A site that mixes aromatic and aliphatic side chains with charged and polar ones poses an awkward problem: a binder has to cover the greasy surface without burying polar groups that have no partner. Here the site belonged to Peptidase E from the Microgenomates group, and the candidate was an 88-residue minibinder. All structures and outcomes below were computed, and none was tested at the bench.

Target sequence (possibly one domain of the protein): MGILALIGSGEFTPAGNEVDKFLISQTKNPKIAILPTAAGLEPDFQKWINDGIAHFKKLGATATGIHLLNRKDAMNNELSNHLTNFNFFYFSGGDPGHLLDTLKGSPAWKVILNKFKSGATLAAASAGAMVIGNSVWARVYAFDKKGEVLPWEPGLNLVNFGLIPHFNEIPHYFNPEQIELVKKNLPKIGKIIGIDENTAYVKIKKSWRILGAGSIHNARTTL

Starting binder: MTVFLRISSKERKLLEYRLFFSIYLLRAEGYEIKLVRSRSGHESSAVRLSPDGKSYYVIAEVREEDAERIISEARKNKFEVEEVPSPE

Predicted starting complex, target first:
């Protein structure tokens, strides 16, 4: 298996330089794919690609933007074959529900997963990190017929825990009533990890390392 | 009769997290709030980018009698809010 980086935020900014330099150093002849998939429905998804290419160029690496934007793209065999040319896959942030629906069970995800299992680097920021978990609160913008928030659901299951990115900024993004709702909606069992902004939780073989500005938290006790 | 409210922030994630959860809570109290999608064929999200590229916004269609309460709640949560004549 390659290196897995779960990133709380800061993708393509100077705050991510330490993490990204490390990932580059651990990837033989890095060929980086920028995957703006979580932002695939945004009119300005190209900005994510442009920022990623510029960021990695400043770090001495060449990155390529991949137009994997929706389920149709993820089911396209020519796109999936193109992905085999890369050994470093970087999922930027956006909408975790859209990202999950696009990738789950797709040929594109199967190629990326097989490359990762064969030694490729996989980096996933914000929404990207969320879907890597065994569970994910993917539908943060949706409600059921009774007006209740939707539960966490199975993720892509690369790790045996769920994730909450932007963790130290939760009070900025949620008011106190909403924080109580987030707490109430946590899965009843299982480990949930909070990852601060500008921070990466990096798995190398069987060991985890924390890189960047912040910390990793047990979300159940720290929210 | 309904009115359209433009609710905006410089931070997209503030709209995607704080506002949408506020709408959930208001809906649970019985308020009818419809987020009007863009007519663009490339957008399926309710969140739009302002023409000057400096802020993000949603258009909410609400009953006229509910507008004051919804405006107050949005402003309490640090959003800019204005009534607009159309959903575009």
């Amino acid at each position: 298996m390659g290196i897995l980086a779960l990133i709380g935020s800061g993708e393509f900014t100077p705050a991510g330089n330490e993490v990204d330099k490390f990932l580059i150093s651990q990837t033989k002849n890095p060929k980086i794919a920028i995957l703006p998939t979580a932002a695939g429905l945004e009119p300005d998804f190209q900005k994510w690609i442009n920022d990623g290419i510029a960021h990695f160029k400043k770090l001495g690496a060449t990155a390529t933007g991949i137009h994997l934007l929706n389920r149709k793209d993820a089911m396209n065999n020519e796109l999936s074959n193109h992905l085999t040319n890369f050994n470093f896959f970087y999922f930027s942030g956006g909408d975790p529900g859209h990202l999950l629906d696009t990738l789950k069970g797709s040929p594109a995800w199967k190629v990326i997963l097989n490359k990762f299992k064969s030694g490729a680097t996989l980096a996933a920021a914000s929404a990207g990190a969320m879907v890597i978990g065994n569970s994910v609160w993917a539908r943060v913008y949706a409600f059921d017929k009774k007006g209740e928030v939707l539960p966490w659901e199975p993720g892509l299951n690369l790790v045996n825990f769920g994730l909450i990115p932007h963790f130290n900024e939760i009070p900025h993004y949620f008011n106190p009533e909403q924080i109580e709702l987030v707490k109430k909606n946590l899965p009843k069992i299982g480990k949930i990890i909070g990852i601060d902004e500008n921070t990466a939780y990096v798995k190398i073989k069987k060991s985890w390392r924390i890189l960047g500005a912040g910390s990793i938290h047990n979300a159940r006790t720290t929210l | 009769m309904t009115v359209f409210l433009r609710i905006s922030s410089k931070e997209r994630k503030l709209l995607e997290y704080r506002l949408f959860f506020s709408i959930y809570l208001l809906r649970a109290e019985g308020y009818e709030i419809k987020l009007v999608r863009s007519r663009s064929g490339h957008e399926s999200s309710a969140v739009r980018l302002s023409p000057d590229g400096k802020s993000y916004y949603v258009i909410a269609e609400v009953r006229e009698e509910d507008a004051e309460r919804i405006i107050s709640e949005a402003r309490k949560n640090k959003f800019e809010v204005e009534e607009v004549p159309s959903p575009e």

Each mutant was built on the best design so far, the incumbent, and compared with it. The first incumbent was the starting binder, which the model could not place reliably on the target.

The loop mutation E11→N was predicted to impair binding. It replaced an acid with a shorter, neutral amide, but neither version had a trustworthy pose, so contacts could not explain the result. E11 stayed.

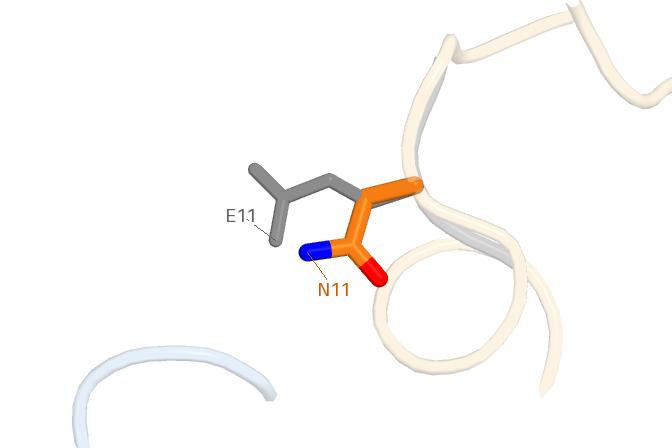
E11→N, with the old binder overlaid on the new pose, the old side chain gray and the new one orange; target residues, otherwise blue, are too distant to be drawn. In every panel, a dashed line is a polar contact in that particular model; a bond that most other predictions lack is treated as absent in the text.

With S44→F, also in a loop, computed binding went up. The complex now had a credible pose, in which the phenylalanine lay against the target's E42, G94, D95 and Y141. A broad ring can cover backbone and neighbouring side chains that serine cannot reach, and it probably supplied an anchor. This mutant became the incumbent.

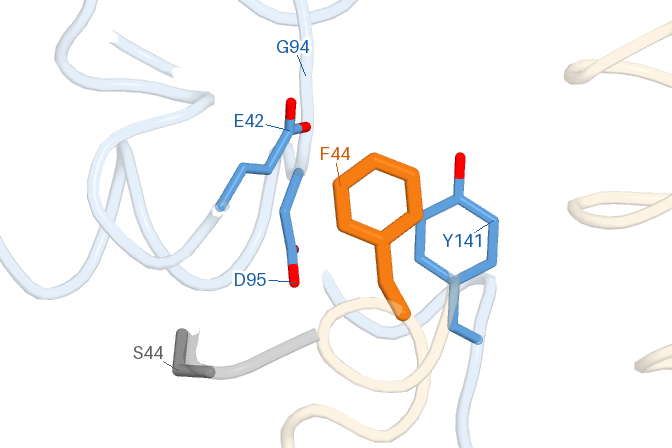
S44→F beside target E42, G94, D95 and Y141, with the old binder overlaid on the new pose.

R48→N left predicted binding essentially unchanged. The loop arginine had rested on target P43, whereas asparagine found no lasting partner. Contacts from binder L25 to target E177 and from binder R27 to target F143 also disappeared, suggesting that none of these mattered much. R48 was retained.

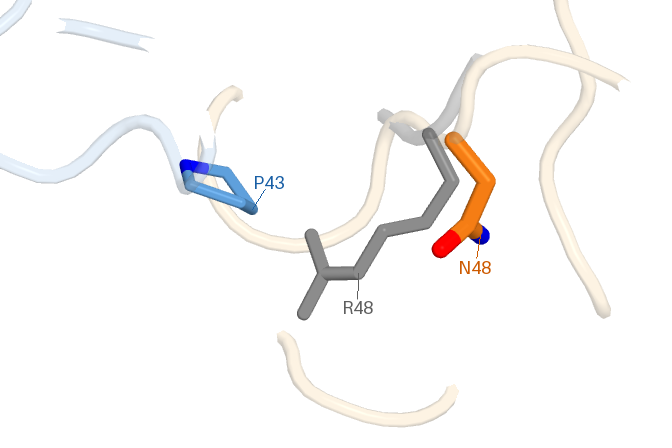
R48→N near target P43.

Y17→K, in the binder's first helix, made no real difference to computed binding. Tyrosine had touched target Y141, Y173 and F174. Lysine kept Y173 and F174 and traded Y141 for H166, while binder R39 lost touch with target L41. Lysine's methylene chain presumably stood in for part of the ring, but the mutation was not kept.

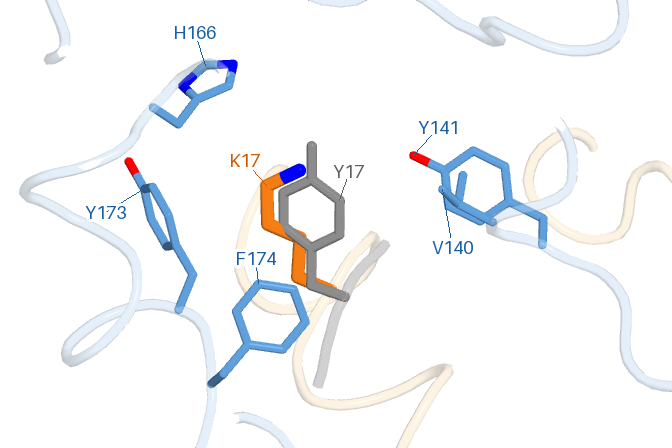
Y17→K among target V140, Y141, H166, Y173 and F174.

Computed binding also held level with S45→N. The loop serine had only grazed target L41, and asparagine met it more fully. Elsewhere, binder Y24, L25 and R27 lost their contacts with target V149, E177 and F143, respectively. The local gain brought no net benefit, and S45 remained.

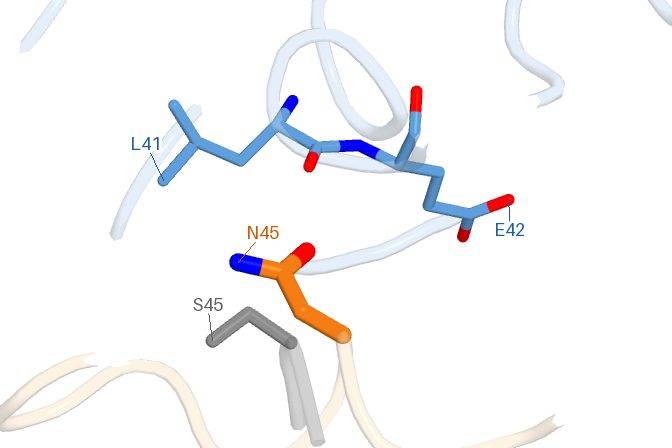
S45→N next to target L41 and E42.

F20→R, in the first helix, was predicted to be neutral. Arginine lay against target Y141 as phenylalanine had, plausibly because its flat guanidinium group also suits an aromatic neighbour. Binder Y24 switched from target V149 to Y141, binder R12 lost its salt bridge to target E42, and binder K13 left target H166. The incumbent stood.

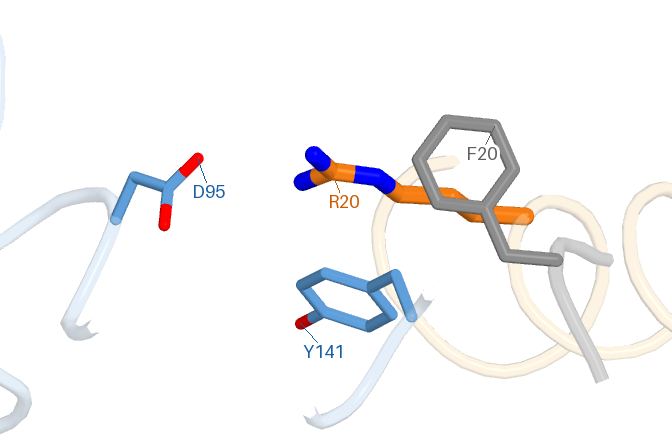
F20→R alongside target D95 and Y141.

F20→Y likewise had little effect on computed binding. Tyrosine did not hold the Y141 contact, although binder Y24 moved from target V149 to Y141 and binder F21 reached target F143. Binder L25 and R27 again lost target E177 and F143. With phenylalanine, arginine and tyrosine performing alike, position 20 looked permissive, and F20 stayed.

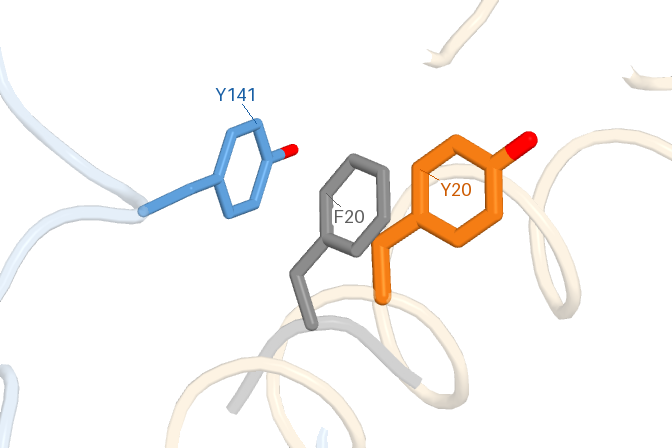
F20→Y near target Y141.

The loop mutation H42→Y was predicted to improve binding. Histidine had touched target L41 and H98, while tyrosine sat against target L41, E42 and D95. A larger ring with a polar tip seems well suited to this mix of hydrocarbon and acidic groups. The gain came despite binder R27, F44 and R48 losing target F143, G94 and P43, respectively, and Y42 was carried forward.

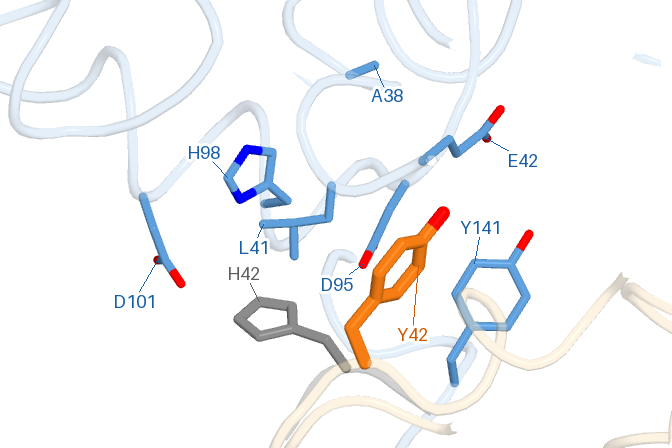
H42→Y with target A38, L41, E42, D95, H98, D101 and Y141.

Computed binding went down with L25→V in the first helix. Leucine had reached target L181, but the shorter valine made no consistent contact, and a new one between binder E16 and target Y141 did not compensate. Lost hydrophobic reach was the likely cause, perhaps compounded by valine's weaker preference for helices. L25 was kept.

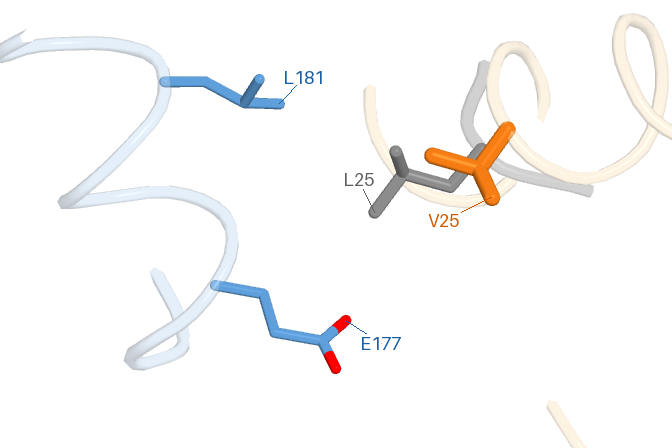
L25→V opposite target E177 and L181.

S22→N, in the same helix, was predicted to impair binding. Serine had formed a hydrogen bond with target Q178, which asparagine only brushed. Both side chains are polar, so the difference probably lay in size and geometry, with the small hydroxyl better placed for this partner. The mutation was dropped.

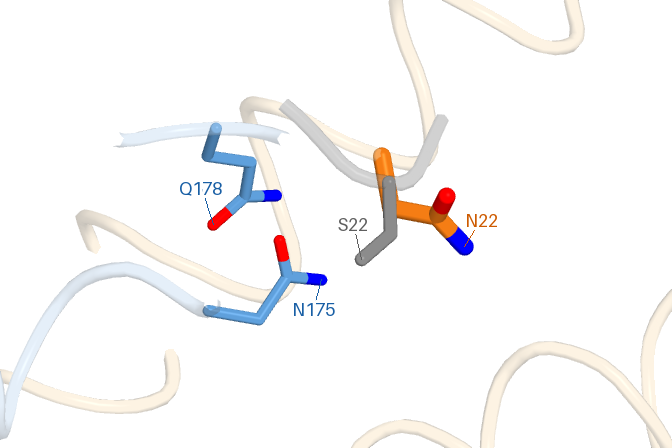
S22→N near target N175 and Q178.

Y24→G sent computed binding sharply up. The tyrosine, also in the first helix, had leaned on target F143, whereas glycine made only glancing contact with F143 and Y141. Binder F21 now reached target V149 and binder Y42 reached target G97, although binder E16 came close to the like-charged target E42. Glycine normally costs helix stability, so the gain suggested that the side chain had been in the way and that removing it let the helix seat better. This became the incumbent.

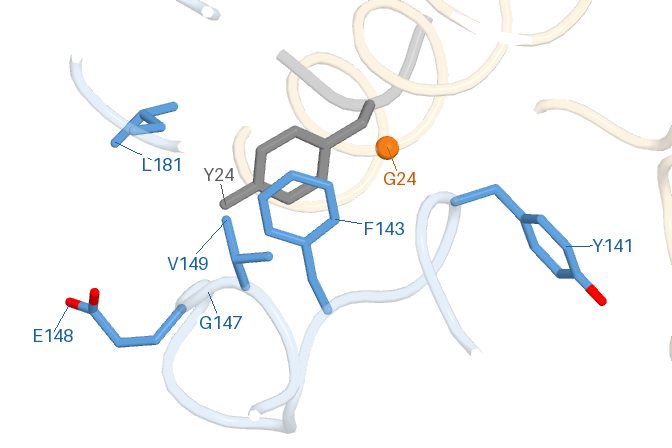
Y24→G facing target Y141, F143, G147, E148, V149 and L181.

The next mutant combined F21→M in the first helix with the loop mutations S38→A and R39→V, and was predicted to improve binding. Methionine kept phenylalanine's contacts with target W137, F174, Q178 and L181, gave up F143 and V149, and added Y141. Position 38 had no stable target contact before or after, and valine at 39 lay on target L41 as arginine had. The close approach of binder E16 to target E42 also vanished. A flexible methionine may have fitted the aromatic pocket more comfortably, but no mutation was tested alone, so none could be credited. All three were carried forward.

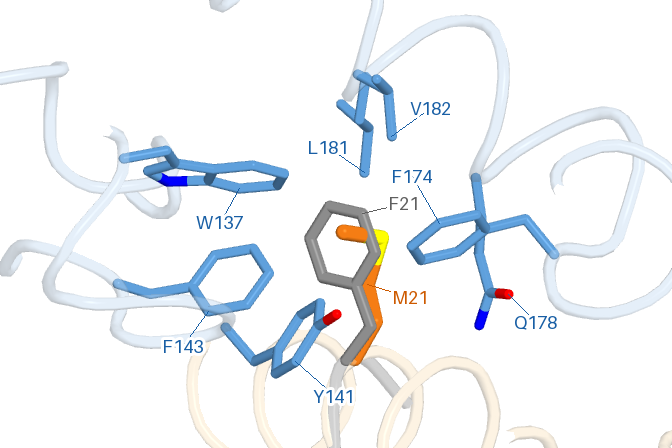
F21→M among target W137, Y141, F143, F174, Q178, L181 and V182.

N77→L, in the binder's second helix, lowered computed binding. Asparagine had hydrogen-bonded to target N175, which leucine scarcely touched. Swapping an amide for a hydrocarbon of similar size probably left that polar group without its partner. N77 stayed.

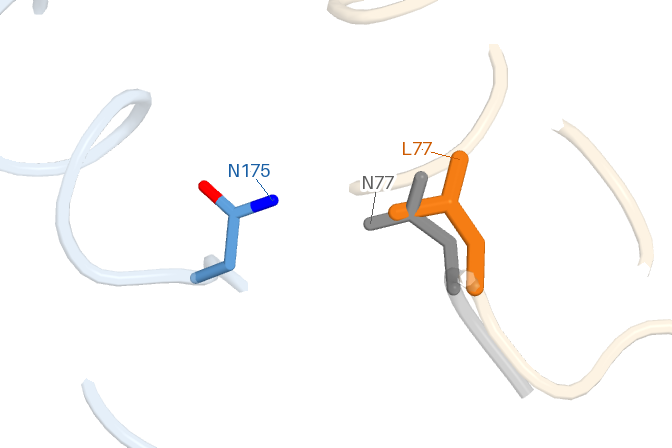
N77→L beside target N175.

With R18→E in the first helix, computed binding fell steeply. Arginine had made a hydrogen bond to the backbone of target H172, and its own backbone had made one to target Q178. The glutamate mutant could no longer be placed with confidence. A short carboxylate cannot replace a long hydrogen-bond donor, though the charge reversal may also have contributed. R18 was retained.

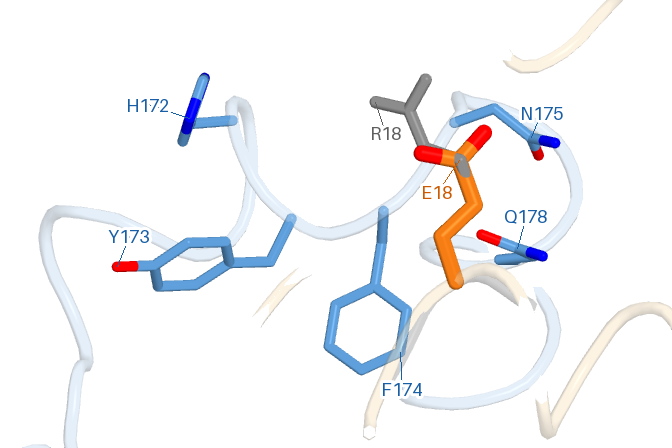
R18→E with target H172, Y173, F174, N175 and Q178.

G24→V was predicted to impair binding severely. Where glycine had only skimmed target Y141 and F143, valine pressed on F143, as did binder R27. Meanwhile, binder L25 lost target F143 and L181, and binder Y42 lost target G97. Tyrosine and valine had both contacted F143 and both fared far worse than glycine, which suggested that bulk here compromised the fit elsewhere. G24 stayed.

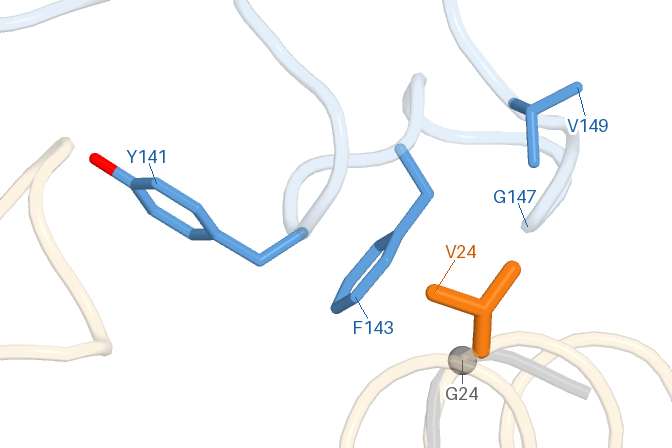
G24→V facing target Y141, F143, G147 and V149.

The best design overall carried F21→M, Y24→G, S38→A, R39→V, H42→Y and S44→F. Its predicted binding was far better than that of the starting binder, and its interface was modelled with confidence.

Final binder: MTVFLRISSKERKLLEYRLFMSIGLLRAEGYEIKLVRAVSGYEFSAVRLSPDGKSYYVIAEVREEDAERIISEARKNKFEVEEVPSPE

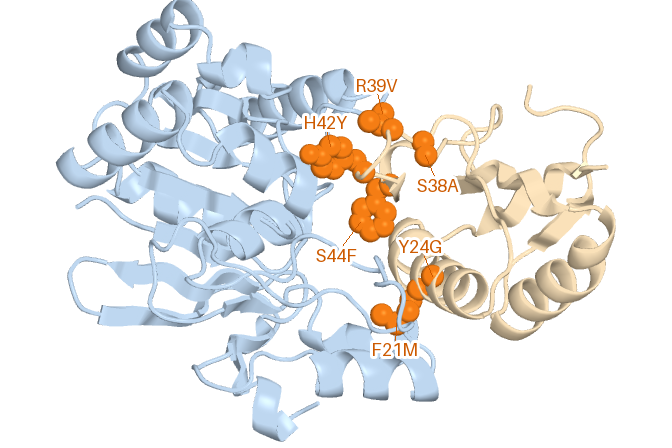
The final complex, with the target pale blue, the binder pale orange and the side chains that differ from the start as orange spheres.

For this target, the predictions favored a helix fitted closely against the aromatic patch, supported by an aromatic loop. On the binder's helix, that meant a hydrophobe at 21 (methionine in the best design) among target W137, Y141, F174 and L181, leucine's reach at 25 toward target F143 and L181, and glycine at 24 to leave room. In the binder's loop, F44 covered target D95, V140 and Y141, while Y42 lay on target L41, G97 and H98 and hydrogen-bonded to D101.

The favored polar partners were binder R18 for the target's H172 backbone, binder S22 for target Q178 and binder N77 for target N175. Binder E11 also hydrogen-bonded to target H172 in the final model, and binder R12 paired with target E42. Binder positions 17, 20, 45 and 48 tolerated the substitutions tried. The predictions argued against bulk at 24, an acid at 18, a shorter hydrophobe at 25, and replacements that gave up the hydrogen bonds at 22 or 77.